Reshaping a minibinder against a probable acyl carrier protein

A methionine, long, flexible and nonpolar, lay in the middle of a mostly helical site on the probable acyl carrier protein CCNA_01221, with a second methionine one turn away and acidic residues beyond it.

The target sequence was: MIRMDTVTDLSLREIGVAATKVLGRAVEVRAESHIGRDLAVDSLALMNIIMELEDTFDISIPLDRLASVETAGDLSKLINDLRTRA

The 92-residue minibinder started as: SSIGQYRREVEKIVEGFKDIDHPAVAEFLRELDGLPWDEKRIGDDVEALQKKLLARLEAEAAAGSEQAKRIILILMRSYLDFNRAVRAIRAQ

In silico complex, binder last:
Amino acid sequence: MIRMDTVTDLSLREIGVAATKVLGRAVEVRAESHIGRDLAVDSLALMNIIMELEDTFDISIPLDRLASVETAGDLSKLINDLRTRA
Amino acid sequence: SSIGQYRREVEKIVEGFKDIDHPAVAEFLRELDGLPWDEKRIGDDVEALQKKLLARLEAEAAAGSEQAKRIILILMRSYLDFNRAVRAIRAQ
């Protein structure tokens, strides 16, 4: 629980940082935030946000894992899974 | 010298799409094959074709196509990889 929450908080913060950098304005991100609908991120912006996150965490996100990502929490969990397997 | 690097990166794109049975993908692959190997233009020309494919697939996804949604994810990965490679090549 505590380790899971701490790791999730870090990844969520970095998702918010990357989104803010790409969009040029502050973005508040919660685990339940839907990436496309709630954060209003179009496909091109999303691609750039993912690129920033791959650089930040030194990971490469596989296609089959991206297909199941709908919320920032989904993306956070995927990032954490990839970081522990690196 | 950079032409060899671009050729290898384009081959990676083709490999990622070759088994996808979709008319827009087939057109994308034909257009990609027809691009001139020009060091100054090839990076931008490939990106333009990727954006054209994305626009068509997004229209289909908005109309409810689950296949288009899946192909968009493949295209996103391909776009990120190619864009990163182009930036690395240009920085040499």
């Amino acid at each position: 629980m505590i380790r899971m929450d701490t790791v999730t908080d870090l990844s969520l913060r970095e998702i918010g940082v990357a989104a803010t950098k790409v969009l040029g304005r502050a973005v508040e991100v919660r685990a339940e935030s839907h990436i496309g609908r709630d954060l209003a991120v179009d496909s091109l912006a999303l691609m750039n946000i993912i690129m920033e996150l791959e650089d930040t965490f030194d990971i490469s996100i596989p296609l089959d894992r991206l297909a199941s990502v709908e919320t920032a929490g989904d993306l956070s969990k995927l990032i954490n899974d990839l970081r522990t397997r690196a | 010298s950079s032409i060899g690097q671009y050729r290898r990166e384009v081959e990676k794109i083709v490999e990622g799409f070759k088994d996808i049975d979709h008319p827009a993908v087939a057109e994308f692959l034909r257009e990609l094959d027809g691009l001139p190997w020009d060091e100054k233009r090839i990076g931008d020309d490939v990106e333009a074709l990727q954006k054209k494919l994305l626009a068509r697939l997004e229209a289909e996804a908005a109309a409810g196509s689950e296949q288009a949604k899946r192909i968009i994810l493949i295209l996103m990965r391909s776009y990120l990889d190619f864009n990163r490679a182009v930036r690395a090549i240009r920085a040499q």

All structures were computed rather than measured, and each change in binding reflected how a prediction model rated that variant's interface.

The first step was Leu80→Lys in helix 4 of the binder, where the leucine had rested against the target's Met47, Ile50 and Met51. With this mutation, the binder was predicted to bind more tightly, and the variant became the running best. Lys80 kept both methionine contacts and added a salt bridge to target Glu54 and a hydrogen bond to the backbone of target Ile61. Binder Arg77 gave up those same two polar links, and binder Arg87 left target Met51. Lysine probably suited this border between nonpolar and acidic surface because it offered a hydrocarbon stem with a charged tip.

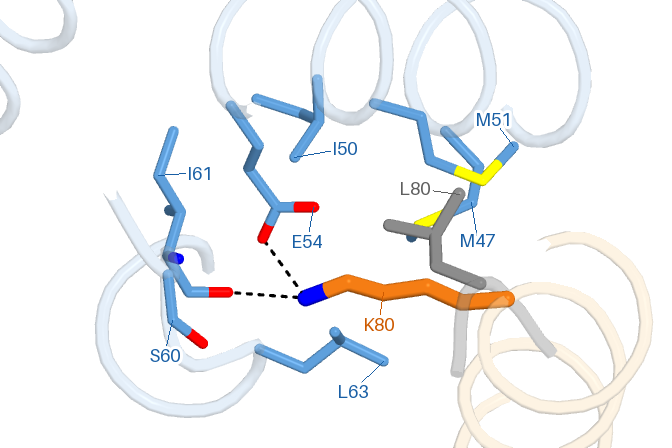
Leu80→Lys, with the old side chain in gray, the new one in orange and target residues, including Met47, Met51, Glu54 and Ile61, in blue. Throughout, dashed lines are the polar contacts of just the one model drawn; some don't hold up in repeat predictions, and the text doesn't count them.

Arg84→Glu, a turn farther along, replaced an arginine that contacted target Met51, hydrogen-bonded to its backbone and formed salt bridges with target Glu54 and Asp55. The predicted effect was strongly unfavorable for binding. The complex could not be modelled reliably, plausibly because a negative charge now faced two others.

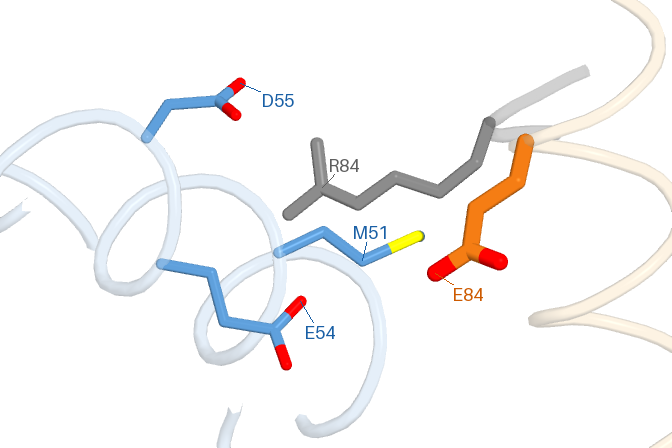
Arg84→Glu beside target Met51, Glu54 and Asp55.

Leu73→Glu changed a helix 4 residue that only grazed target Leu63. One would have expected this variant to bind about as tightly as the running best, which stayed unchanged. The glutamate found no lasting partner. Elsewhere, binder Lys80 gained contact with target Leu63, while binder Glu58 lost its hydrogen bond to target Ser43. Position 73 seemed too peripheral to matter much.

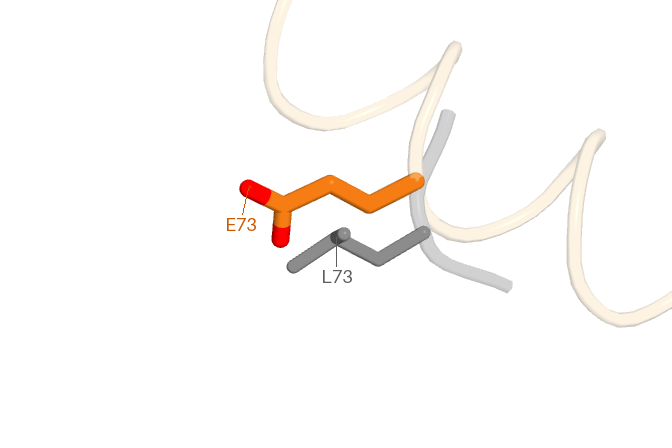
Leu73→Glu, with no target residue near enough to be drawn.

Arg87→Lys shortened a helix 4 side chain that formed a salt bridge with target Asp55. With lysine there, the modelled binder appeared to bind about as tightly, and arginine was retained. Lys87 only just reached Asp55, so a positive charge nearby may have been enough.

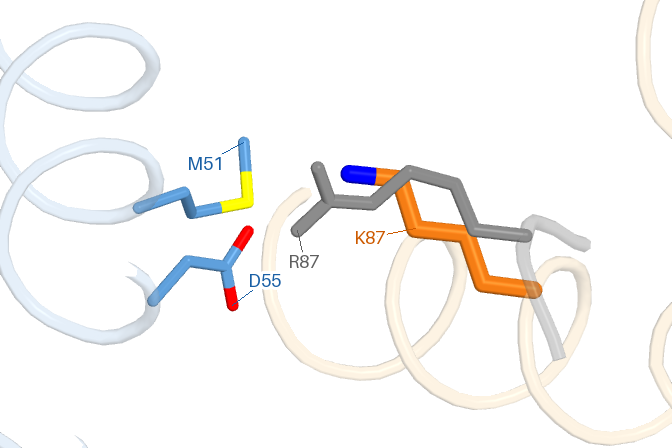
Arg87→Lys near target Met51 and Asp55.

Arg77→Met, also in helix 4, altered a residue that leaned on target Leu63. The computed effect was unfavorable for binding. Methionine leaned on the same leucine, so the contacts did not explain the decline, though losing a positive charge near an acidic surface might have contributed.

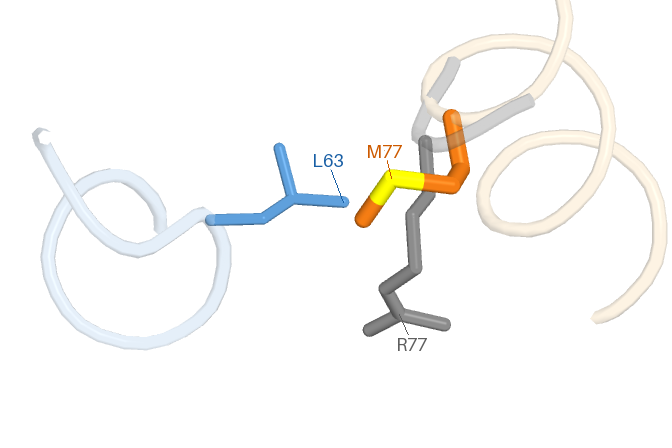
Arg77→Met next to target Leu63.

Arg87→Leu put a nonpolar side chain in place of the binder arginine paired with target Asp55. The variant was expected to bind far more weakly than the running best, and no dependable bound arrangement emerged. Since lysine had been tolerated, charge was the likely requirement here.

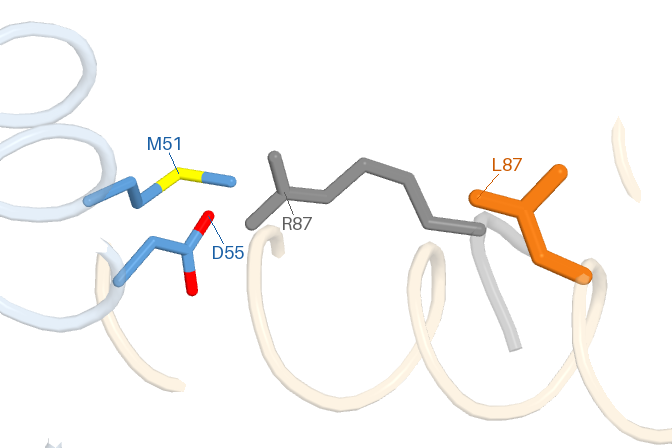
Arg87→Leu with target Met51 and Asp55.

Arg84→Gln revisited the binder arginine that spanned target Met51, Glu54 and Asp55. With glutamine, the binder was predicted to bind less tightly, and its placement on the target was uncertain. A neutral residue cost less than glutamate had, which suggested that losing the salt bridges was one penalty and adding repulsion another.

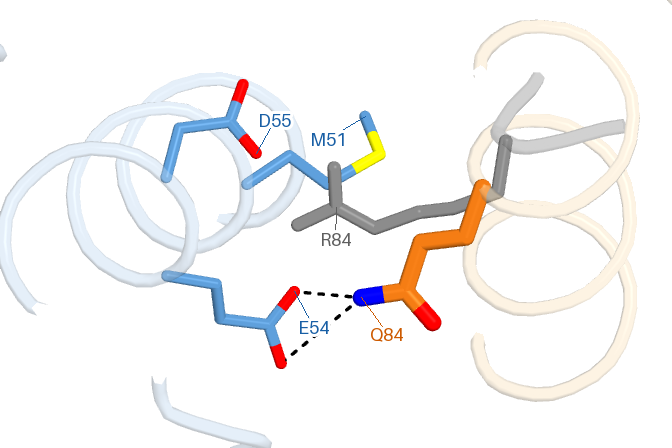
Arg84→Gln facing target Met51, Glu54 and Asp55.

Met76→Gln exchanged a helix 4 residue lying against target Ser43 and Met47. The predicted effect was favorable for binding, and Gln76 joined Lys80 in the running best. Glutamine preserved both contacts and hydrogen-bonded to the Ser43 backbone, probably anchoring the helix in a way methionine could not. Binder Leu54 also gained contact with target Asp42, and binder Tyr79 and Asn83 with target Asn48. In return, binder Lys51 eased away from target Leu44, and Lys80 lost its bond to target Ile61.

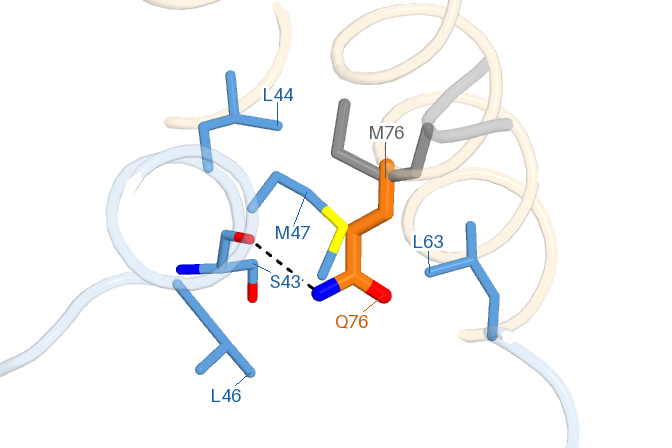
Met76→Gln among target Ser43, Leu44, Leu46, Met47 and Leu63.

Lys51→Gly removed a side chain in binder helix 3 that now merely brushed target Leu44. One would have expected much weaker binding than for the running best. The faint contact persisted, but binder Gln76 lost its hold on target Ser43 and binder Leu54 left target Asp42, while binder Tyr79 picked up target Met51. Glycine may have loosened the helix, or the lysine itself may have mattered.

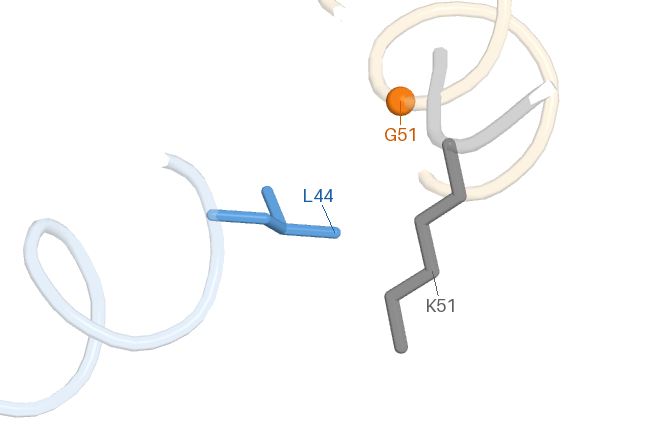
Lys51→Gly near target Leu44.

Lys80→Arg enlarged the binder residue that touched target Met47, Met51 and Leu63 and paired with Glu54. With arginine, the modelled binder appeared to bind far less tightly. Arg80 still touched Met51 and Leu63 but lost Met47 and the salt bridge. Despite the equal charge, its broad, flat tip apparently could not sit where lysine's small one had.

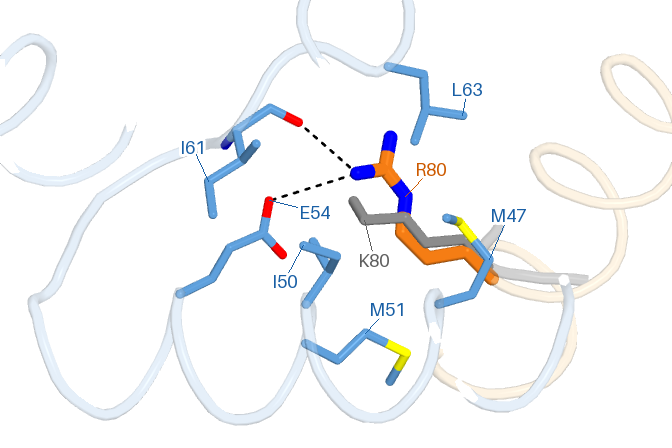
Lys80→Arg amid target Met47, Met51, Glu54, Leu63 and their neighbors.

Tyr79→Trp changed a helix 4 ring that nestled against target Leu44, Met47 and Asn48 and hydrogen-bonded to that asparagine. The computed effect was highly unfavorable for binding. No trustworthy structure of the complex resulted, perhaps because the larger ring did not fit or could not reproduce the hydrogen bond.

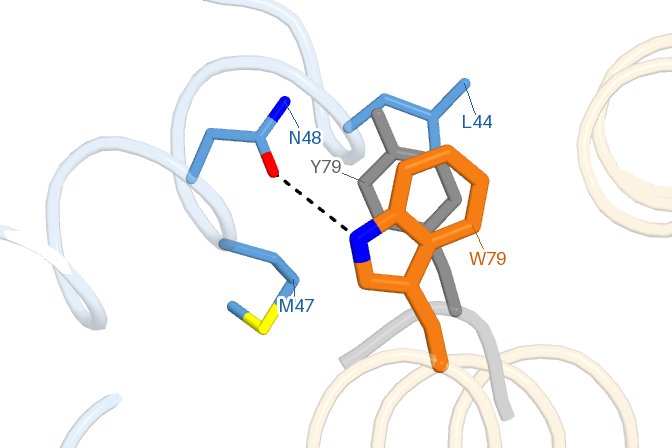
Tyr79→Trp beside target Leu44, Met47 and Asn48.

Asn83→Met replaced a helix 4 residue that hydrogen-bonded to target Asn48 and touched target Met51. This variant was expected to bind far more tightly than the running best and took its place, carrying Gln76 and Lys80 along. Met83 gave up the hydrogen bond and simply lay against Met51. A flexible nonpolar side chain probably covered that methionine better than an amide had, and surface hydrogen bonds often add little because water competes for them.

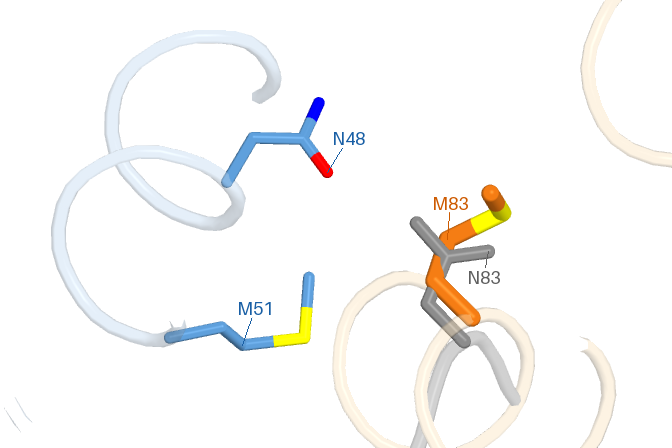
Asn83→Met with target Asn48 and Met51.

Leu54→Phe, in binder helix 3, enlarged a residue in contact with target Asp42, Ser43 and Leu44. With phenylalanine, the binder was predicted to bind less tightly. The ring met the same three residues, leaving no clear explanation in the contacts, although its rigid shape may have fitted less well.

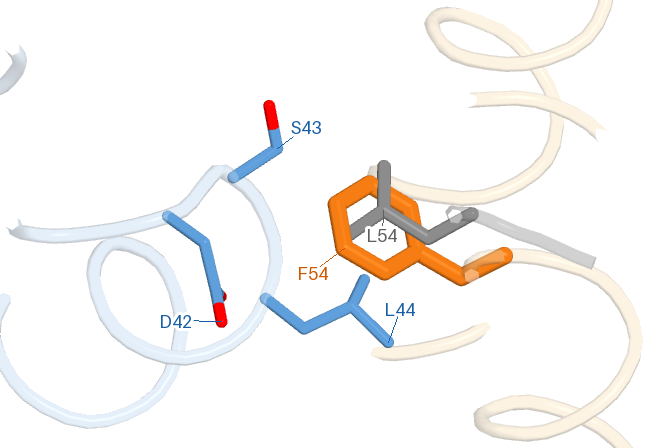
Leu54→Phe alongside target Asp42, Ser43 and Leu44.

Arg77→Met was then tried on the updated running best, where the arginine still rested on target Leu63. The predicted effect was again unfavorable for binding. This time methionine scarcely reached Leu63, and binder Lys80 lost contact with it too. The repeated result suggested a role for arginine's length or charge.

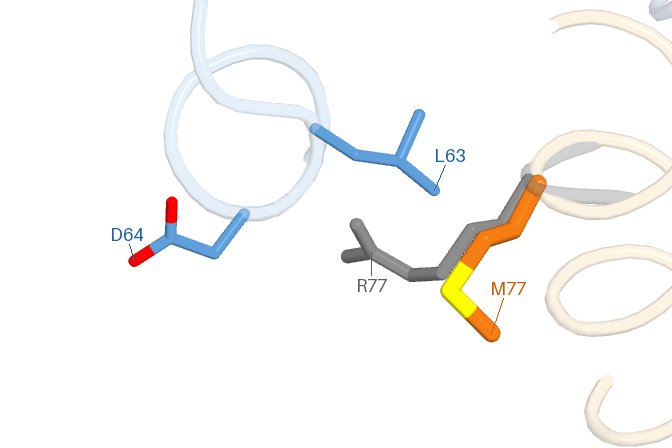
Arg77→Met near target Leu63 and Asp64.

Lys51→Ala trimmed the helix 3 lysine that skimmed target Leu44. One would have expected this variant to bind far more weakly than the running best. Alanine skimmed Leu44 as well, so the contacts offered no explanation. Because alanine favors helices, flexibility alone could not account for both this result and glycine's. Longer-range attraction between lysine and the acidic target was one possibility that fitted both.

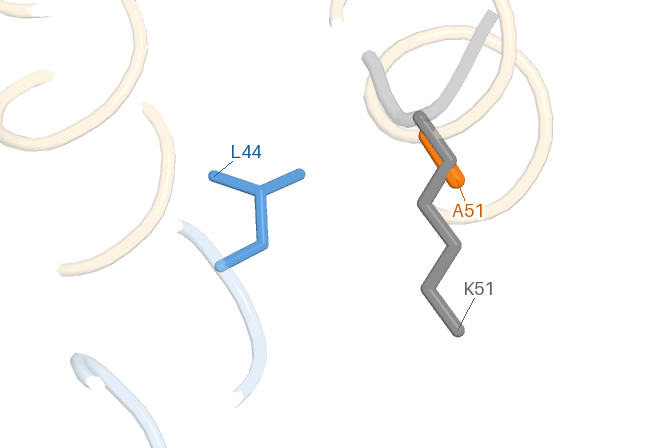
Lys51→Ala beside target Leu44.

Tyr79→Thr swapped the binder ring that covered target Leu44 and Met47 and bonded to Asn48 for a short side chain with a hydroxyl. With threonine, the modelled binder appeared to bind much less tightly and could not be placed with confidence. Together with the tryptophan result, this implied that neither a hydroxyl nor aromatic bulk sufficed without tyrosine's shape and reach.

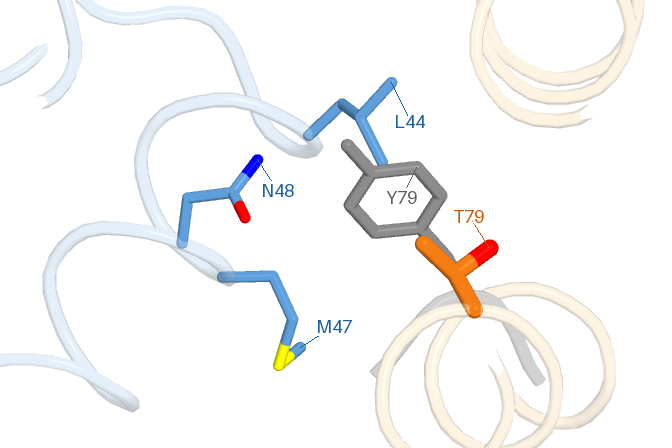
Tyr79→Thr with target Leu44, Met47 and Asn48.

The best design overall combined Met76→Gln, Leu80→Lys and Asn83→Met. It had a confidently modelled interface and was predicted to bind far more tightly than the starting design.

Its sequence was: SSIGQYRREVEKIVEGFKDIDHPAVAEFLRELDGLPWDEKRIGDDVEALQKKLLARLEAEAAAGSEQAKRIILILQRSYKDFMRAVRAIRAQ

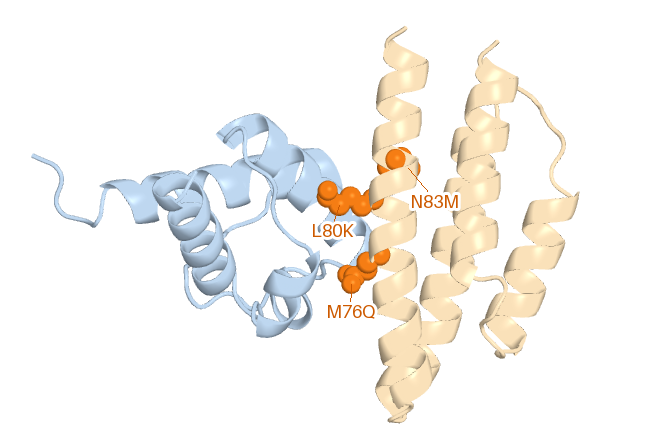
The whole final complex, with the target in pale blue, the binder in pale orange and side chains that differ from the start as orange spheres.

The predictions favored an interface carried by binder helix 4. At its center, they preferred Tyr79 against target Leu44, Met47 and Asn48, and nonpolar Met83 on target Met51. Where nonpolar surface met polar groups, they preferred side chains able to serve both: Gln76 reaching the target's Ser43 backbone, and Lys80 crossing the methionines to target Glu54. The target's acidic Glu52, Glu54 and Asp55 called for positive partners, with arginine at binder position 84 and arginine or lysine at 87. At the edges, binder Arg77 rested on target Leu63, while Leu54 and Glu58 of helix 3 met target Ser43. The changes to avoid were removing positive charge at binder positions 51, 77, 84 or 87, even where contact looked slight, resizing Tyr79, and putting bulkier residues at 54 or 80.